Minibinder substitutions against a Bdellovibrionota FeS cluster biogenesis protein

The surface this binder covers is a helical stretch with exposed methionine, phenylalanine and proline side chains, bordered by acidic residues and neighbouring strands. It belongs to an FeS cluster biogenesis domain-containing protein from Bdellovibrionota.

Target sequence: MSDSVIDRDRINTPQIQLEDEARNQLIMMWKFDPTLEDKVFRFSIDGKGCDGFDYACGFDVAHDEDFKVLVEGSENKFFAFDPFAARYMPFVQLDFKQDFQNNTEGFVVTNLAQTDFKGKFWRKDPTKELPLKGQQ

Starting binder, 64 residues in four helices: SMTKEEVLEEFRSVVEQMEALDPDSPEGKKKRKEIWEAFREKLGPLNVFAILREEPLKEKFLSQ

This is the structural model for those sequences.
């Protein structure tokens, strides 16, 4: 990732179109998984490939510089965007989908602010920790 | 590997164990995490939250 500092004051708070399946999944996980008590659902950009940015999302500890967005229907659970993510994906759709053919499932993030650009997303099995940025 | 019914029965037991602990004490928080992490290991690739999303079971746990 670039060493450049993003000017936080020039960035609007991101917006999230939260689909029902993702909202229900997040609420269940926060309700029952005690390892998530202090975590936010965090969006970040995991470096730059030859043909674009790699996006990541998952439960993580919030950073001081993150932009926080209250999760609709919660009292105290937040999405968080690192400033680079807030700059380049200021409007995202978050869904949760099942792939019955492969017996897999996961969160699906779409950057609605940049429809001509498709990033890669790592979607962790909801019962496992998300991988660290770049490699896992 | 566990069946869906076995996962749900273990989950119910896990929830009961965690609810018996003080969620605000350091000892209670540590033990709750240990119980949950052991349950996650037992599940392996299975996803309890996917199972809970099935309609009759989802309503049972989410409404409580």
């Amino acid at each position: 990732m670039s060493d450049s500092v993003i000017d936080r004051d020039r960035i609007n708070t991101p917006q999230i179109q939260l689909e029902d399946e993702a909202r229900n999944q997040l609420i269940m996980m926060w309700k029952f998984d005690p390892t998530l008590e202090d975590k936010v659902f965090r969006f970040s950009i995991d470096g730059k490939g030859c043909d674009g940015f790699d996006y990541a999302c998952g439960f993580d500890v919030a950073h001081d510089e993150d932009f926080k967005v209250l999760v609709e229907g919660s009292e105290n659970k937040f999405f968080a965007f690192d400033p680079f993510a807030a700059r380049y994906m200021p409007f995202v759709q978050l869904d949760f989908k099942q792939d019955f053919q492969n017996n897999t499932e996961g969160f699906v993030v779409t950057n609605l602010a940049q429809t001509d650009f498709k990033g890669k997303f790592w979607r962790k099995d909801p019962t496992k920790e998300l991988p660290l940025k770049g490699q896992q | 590997s566990m069946t869906k019914e076995e996962v749900l029965e273990e989950f119910r037991s896990v929830v009961e164990q965690m609810e018996a602990l003080d969620p605000d004490s350091p000892e209670g928080k540590k033990k709750r995490k240990e119980i949950w992490e052991a349950f996650r290991e037992k599940l392996g690739p299975l996803n309890v939250f996917a199972i809970l999303r099935e309609e009759p079971l989802k309503e049972k746990f989410l409404s409580q």

Initially, binder helices 1 and 2 cover target Phe32 through Thr35, helices 3 and 4 meet target Met28, and salt bridges reach target Glu37 and Glu105. All structures and binding outcomes here are predicted, not measured. Each variant is built on and compared with the current lead, at first the starting binder. Residues not marked as the target's are the binder's.

1. The predicted outcome for Phe11→Val + Leu46→Met is a loss. Val11 in helix 1 still touches target Phe32, while Met46 in the loop has no lasting contact. Val14, Phe39 and Val48 close in on target Phe32, but Phe49 leaves target Met28, so the repacking may be a poor replacement for the missing ring.

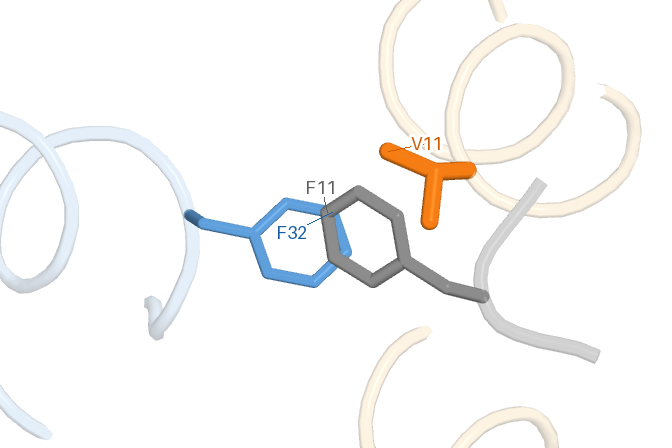
Phe11→Val beside target Phe32, with the old side chain gray, the new one orange and the target blue. Dashes in these pictures mark polar contacts in a single prediction; the discussion ignores those that don't recur across predictions.

2. Were the binder to take on Phe11→Val + Trp36→Asp, the expected result would be a large loss of binding. Trp36 in helix 2 lies across target Phe32, Asp33 and Pro34 and hydrogen-bonds to that aspartate. The variant cannot be placed reliably, plausibly because a broad ring gives way to a small acid facing another acid.

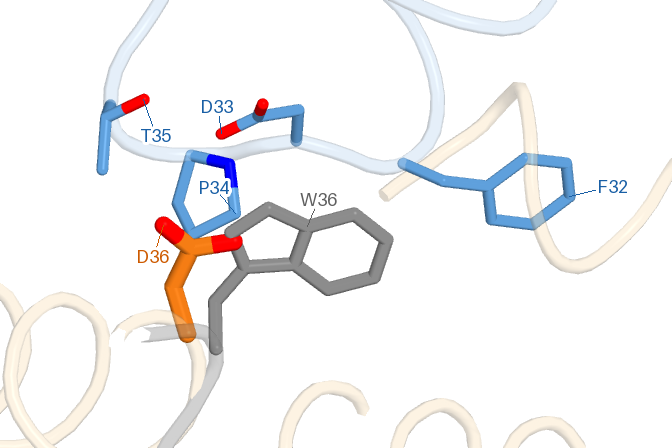
Trp36→Asp laid onto the lead's pose, with target Phe32 through Thr35.

3. With Lys33→Ala + Arg40→Tyr present, the binder's modelled hold loosens. In helix 2, Ala33 gives up most of the lysine's packing against target Pro34 and Thr35, and Tyr40 only grazes target Glu129 and Leu130. The binder shifts, breaking the hydrogen bond from Asn47 to target Glu105.

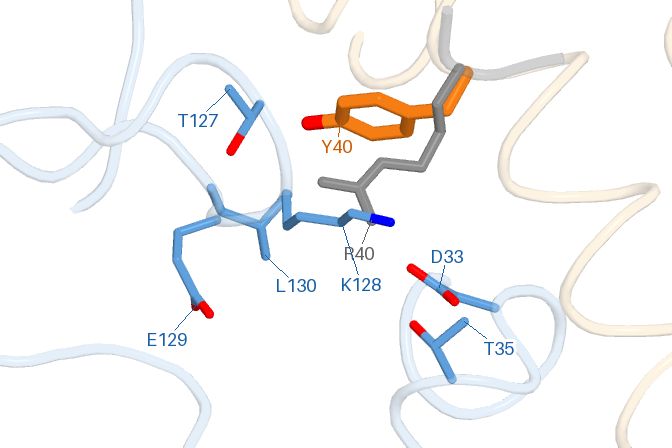
Arg40→Tyr with target Asp33, Thr35, Glu129 and Leu130.

4. Against the current lead, Leu46→Tyr + Phe61→Trp is a predicted wash. Phe61 in helix 4 only skims the target, whereas Trp61 rests on target Phe32 and forms a backbone hydrogen bond with target Lys31. Tyr46 finds no steady partner. The contacts do not explain why nothing is gained.

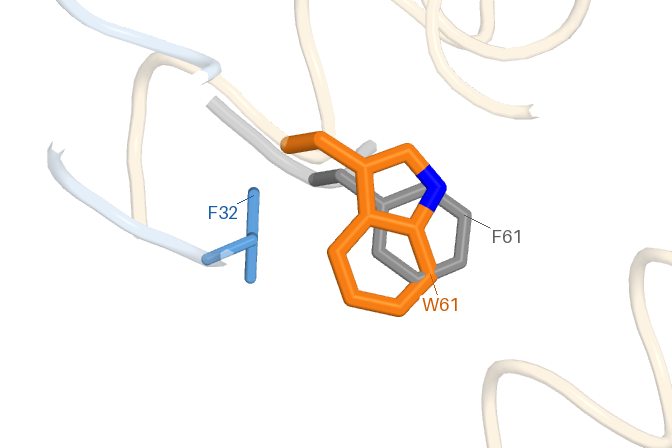
Phe61→Trp beside target Phe32.

5. Adopting Lys33→Arg + Arg53→Lys would leave computed binding about the same. Arg33 keeps the packing on target Pro34 and Thr35. As the pose shifts, position 53 in helix 3 trades target Gln25, Met28, Phe96 and Glu105 for a salt bridge with target Glu21, which may compensate.

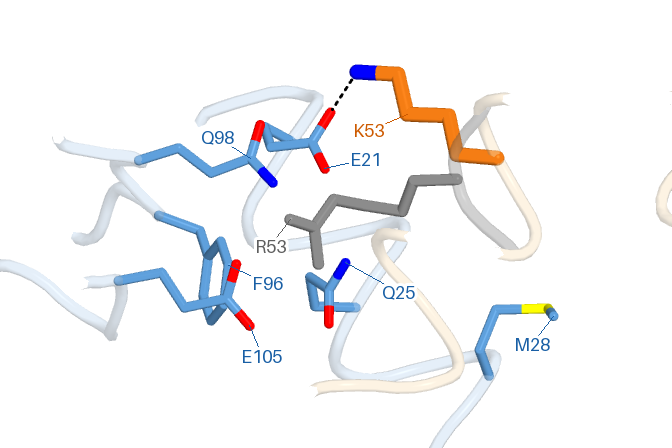
Arg53→Lys with target Glu21, Gln25, Met28, Phe96 and Glu105.

6. Given Asn47→Lys + Phe49→Leu, the predicted grip stays much as it is. Loop residue 47 loses its hydrogen bond to target Glu105. Leu49 in helix 3 leaves target Met28 and Phe32, keeps target Met29 and adds a backbone hydrogen bond with target Gln25. In the shifted pose, Leu52 reaches target Met29 and Phe32, perhaps filling the gap.

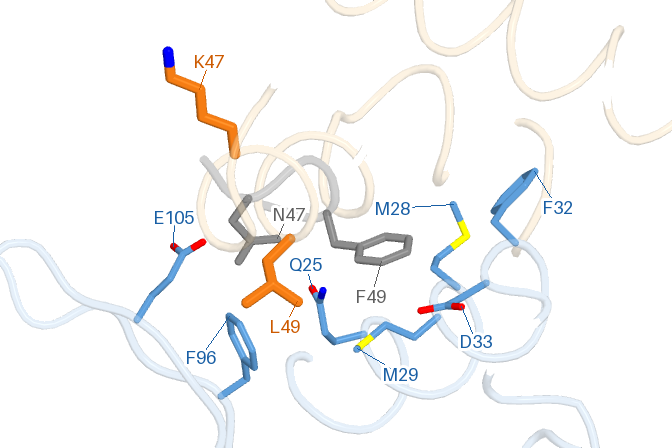
Asn47→Lys + Phe49→Leu with target Gln25, Met28, Met29, Phe32 and Glu105.

7. The computed outcome for Phe11→Ile + Ala50→Asn is a large loss. In the lead, Phe11 rests on target Phe32, and Ala50 in helix 3 just brushes target Gln98 and Glu105. No dependable pose emerges, which could reflect the missing ring, crowding at position 50, or both.

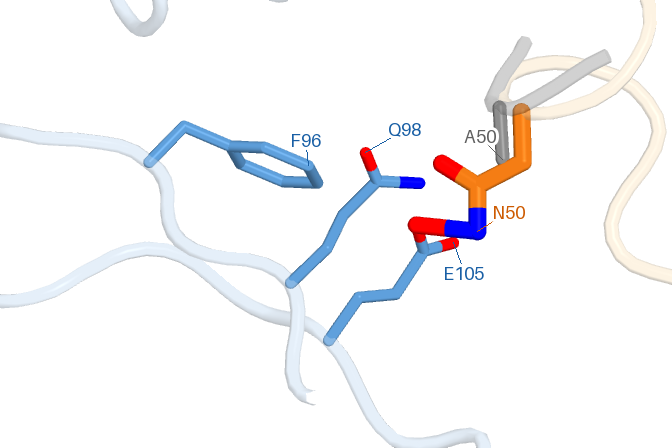
Ala50→Asn with target Phe96, Gln98 and Glu105.

8. Were the binder to carry Lys29→Trp + Leu52→Ile, predicted binding would fall sharply. Trp29 in helix 2 lies against target Pro34 and Glu37 but cannot keep the lysine's salt bridge to the latter. Ile52 still meets target Met28. The pose shifts and Arg53 loses its bridge to target Glu105, so lost charge pairing is a plausible cause.

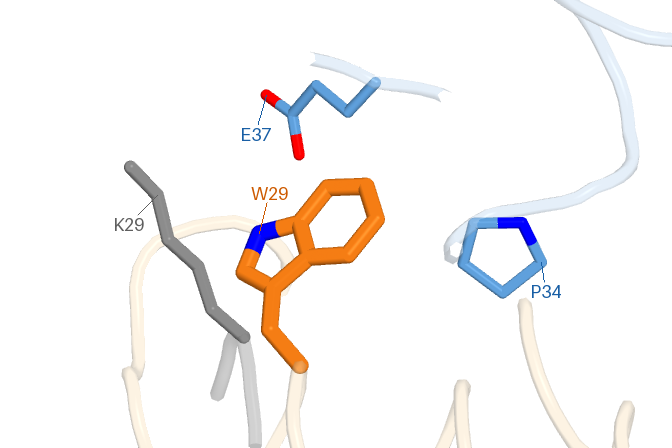
Lys29→Trp with target Pro34 and Glu37.

9. With Ala50→Met + Leu52→Lys in place, the modelled hold loosens drastically. One substitution adds bulk near the target's strands, and the other puts a charge where leucine lay against target Met28. Either could upset helix 3 packing, but there is no trustworthy pose to inspect.

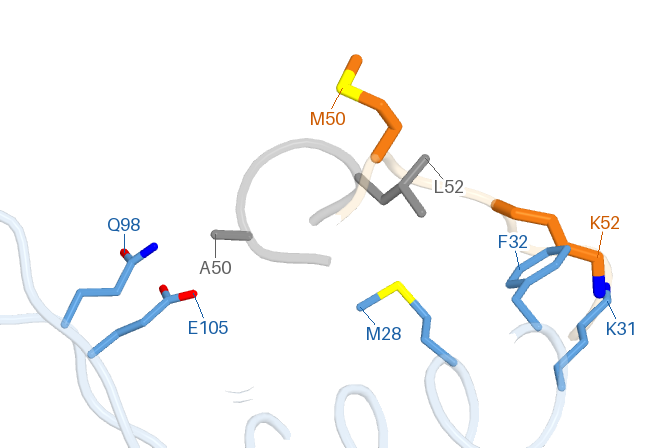
Ala50→Met + Leu52→Lys laid onto the lead's pose, with target Met28, Gln98 and Glu105.

10. For Trp36→Asn + Arg40→Lys, the prediction is a large loss. The binder has no reliable placement. Arg40 only skims target Asp33 and Thr35, and lysine keeps its charge, so suspicion falls on removing the tryptophan ring, this time without introducing an acid.

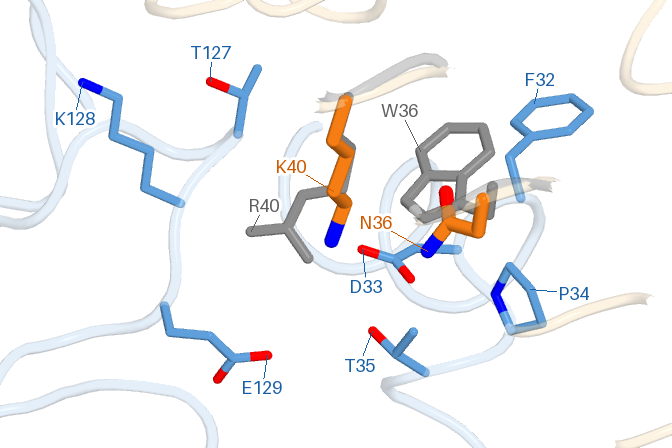
Trp36→Asn + Arg40→Lys laid onto the lead's pose, with target Phe32 through Thr35.

11. Taking on Arg32→Trp + Arg53→Ser would greatly weaken expected binding. Arg32 in helix 2 normally leans on target Pro34, and serine at 53 cannot form the salt bridge that arginine or lysine can. With no convincing pose, the two effects cannot be separated.

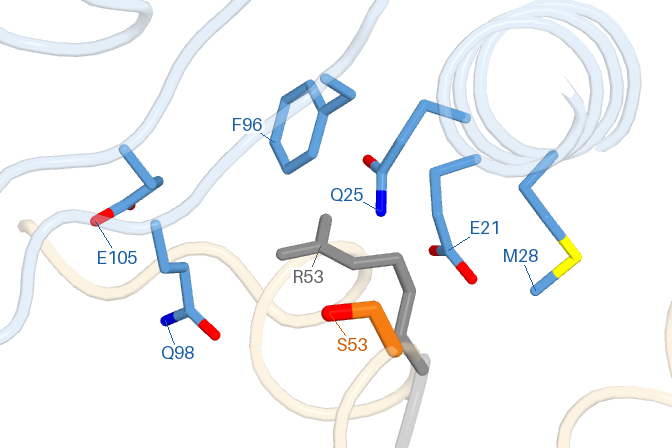
Arg53→Ser with target Gln25, Met28, Phe96 and Glu105.

12. Once Arg32→His + Gly44→Lys is present, the predicted hold slackens severely. The pose is again uncertain. Histidine may not reproduce arginine's packing on target Pro34, while Gly44, which has no steady target contact, may permit a loop shape that lysine disfavors.

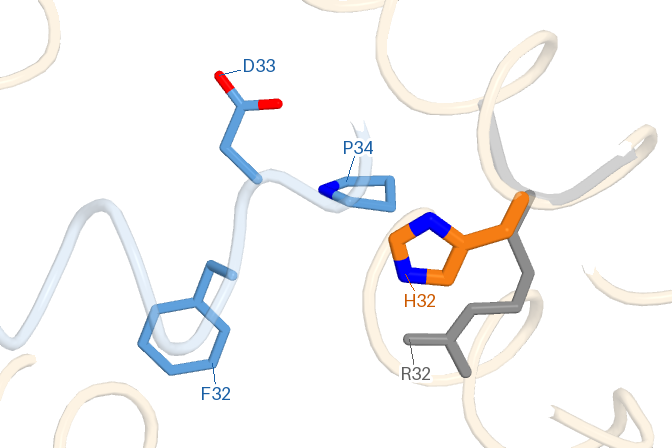
Arg32→His laid onto the lead's pose, with target Phe32, Asp33 and Pro34.

13. Relative to the current lead, Met18→Ile + Phe49→Asp is a computed loss. Ile18 in helix 1 keeps the contact with target Pro34. Phe49 lay against target Met28, Met29 and Phe32, but in the shifted pose Asp49 merely brushes target Gln25 and Met29. A carboxylate probably suits this greasy patch poorly.

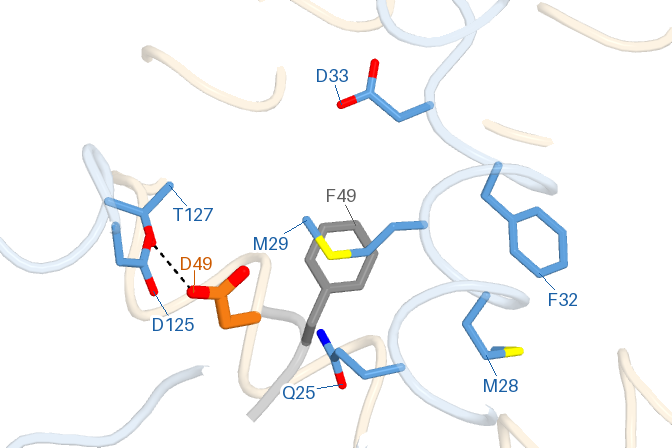
Phe49→Asp with target Gln25, Met28, Met29 and Phe32.

14. Were the binder to take on Pro45→Gly + Lys58→Phe, predicted binding would improve. Lys58 in helix 4 hardly reaches target Asn24, whereas Phe58 settles against target Met28, and aromatic rings generally pair well with methionine. Loop position 45 has no steady contact either way, though glycine could help indirectly. This variant becomes the current lead.

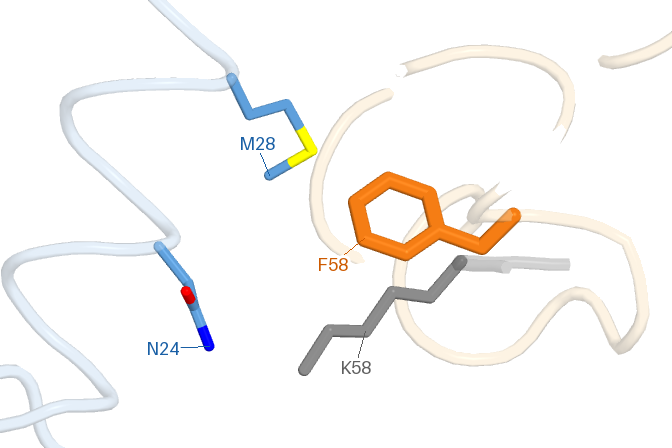
Lys58→Phe with target Asn24 and Met28.

15. Provided Phe49→Tyr + Pro56→Gly is present, the modelled hold tightens. Tyr49 keeps target Met28 and Met29 but leaves target Phe32, and loop residue Gly56 has no regular partner. Phe58 gains target Asn24, and Phe61 gains target Met28 as Leu52 eases off it, suggesting that helix 4 seats better. Both substitutions join the current lead.

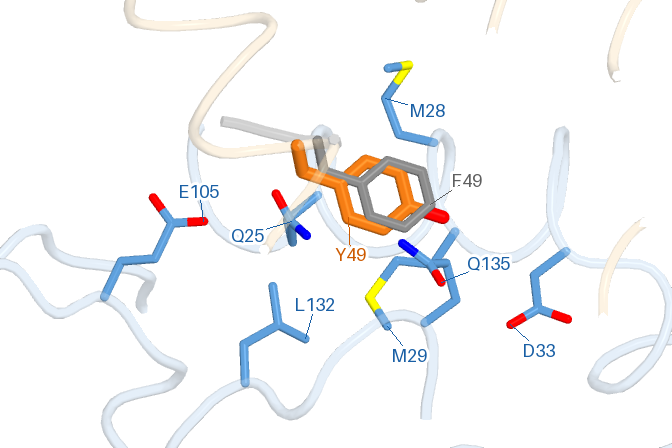
Phe49→Tyr with target Gln25, Met28, Met29 and Asp33.

16. The predicted outcome for Phe11→Met + Leu62→Lys is a large loss. Met11 still touches target Phe32. Lys62 in helix 4 keeps target Met28 and hydrogen-bonds to target Asn24, but loses leucine's packing on target Ile27 and its backbone hydrogen bond with target Lys31. That spot may prefer a nonpolar side chain.

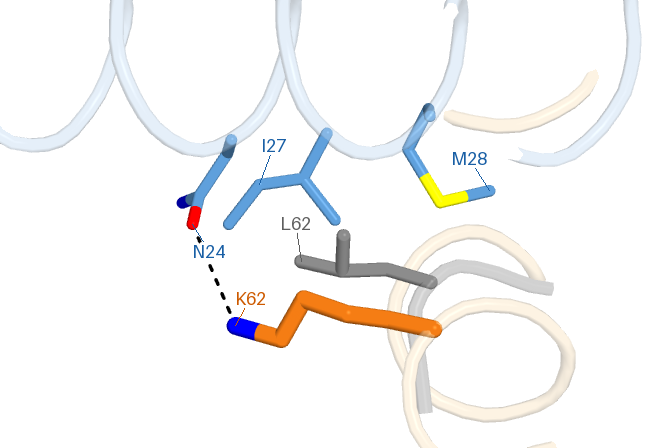
Leu62→Lys with target Asn24, Ile27 and Met28.

17. Introducing Asn47→Tyr + Val48→Gln would cut computed binding steeply. No credible pose remains. Asn47 hydrogen-bonds to target Glu105, but variant 6 tolerates losing that bond. Tyrosine's bulk, or disturbed binder packing around Val48, which has no steady target contact, seems a likelier cause.

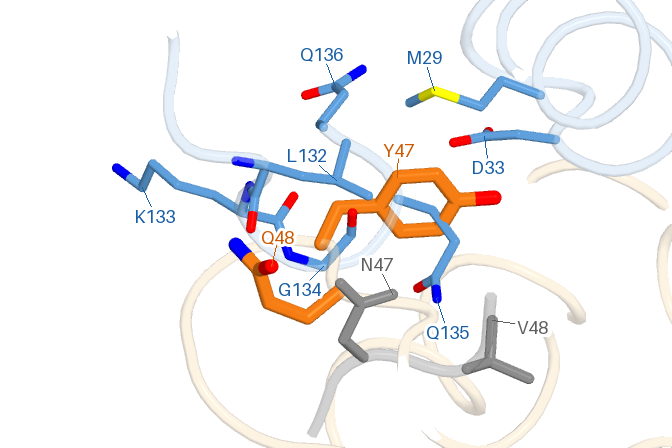
Asn47→Tyr + Val48→Gln laid onto the lead's pose, with target Met29, Asp33 and Leu132.

18. With Leu52→Pro + Phe61→Tyr, the expected hold becomes far looser. Tyr61 retains target Met28 and Phe32, while Pro52 loses an already faint contact. Tyr49 also leaves target Met28 and Phe58 leaves target Asn24, consistent with proline distorting helix 3.

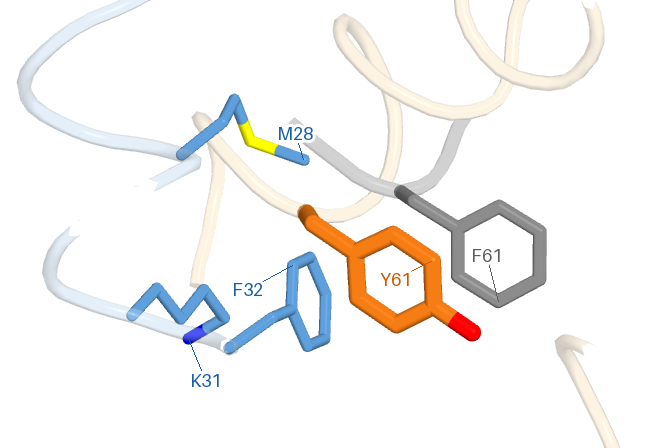
Phe61→Tyr with target Met28, Lys31 and Phe32.

19. Compared with the current lead, Leu43→Tyr + Ala50→Asp is a predicted loss. Position 43 in helix 2 makes no lasting target contact in either form. Asp50 puts a negative charge near target Glu105, which alanine only brushed, and repulsion may outweigh a new salt bridge from Arg40 to target Asp33.

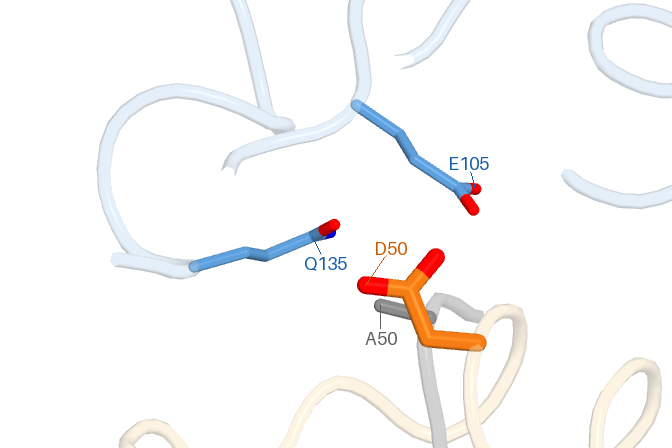
Ala50→Asp with target Glu105 and Gln135.

The best design overall is variant 15, carrying Pro45→Gly + Phe49→Tyr + Pro56→Gly + Lys58→Phe. It is predicted to bind far better than the start, with a confidently modelled interface.

Final sequence: SMTKEEVLEEFRSVVEQMEALDPDSPEGKKKRKEIWEAFREKLGGLNVYAILREEGLFEKFLSQ

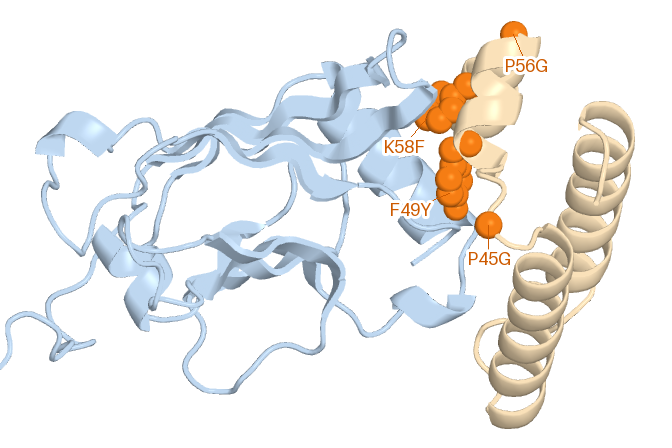
The final complex, with the target pale blue, the binder pale orange and side chains that differ from the start as orange spheres.

Because substitutions come in pairs, preferences at single positions are inferences. The predictions favor broad nonpolar cover of two adjoining patches. Around target Phe32 and Pro34, that means rings at 11 and 36, supported by Val15, Met18 and the long side chains of Arg32 and Lys33. Around target Met28, it means an aromatic or leucine at 49, rings at 58 and 61, and leucine at 62. At the acidic rim they favor positive charges at 29 and 53, and glycines at loop positions 45 and 56 accompany the gains.

The predictions disfavor small polar replacements for Trp36, acids at 49 or 50, added bulk at 50, lysine at 52 or 62, and proline inside helix 3.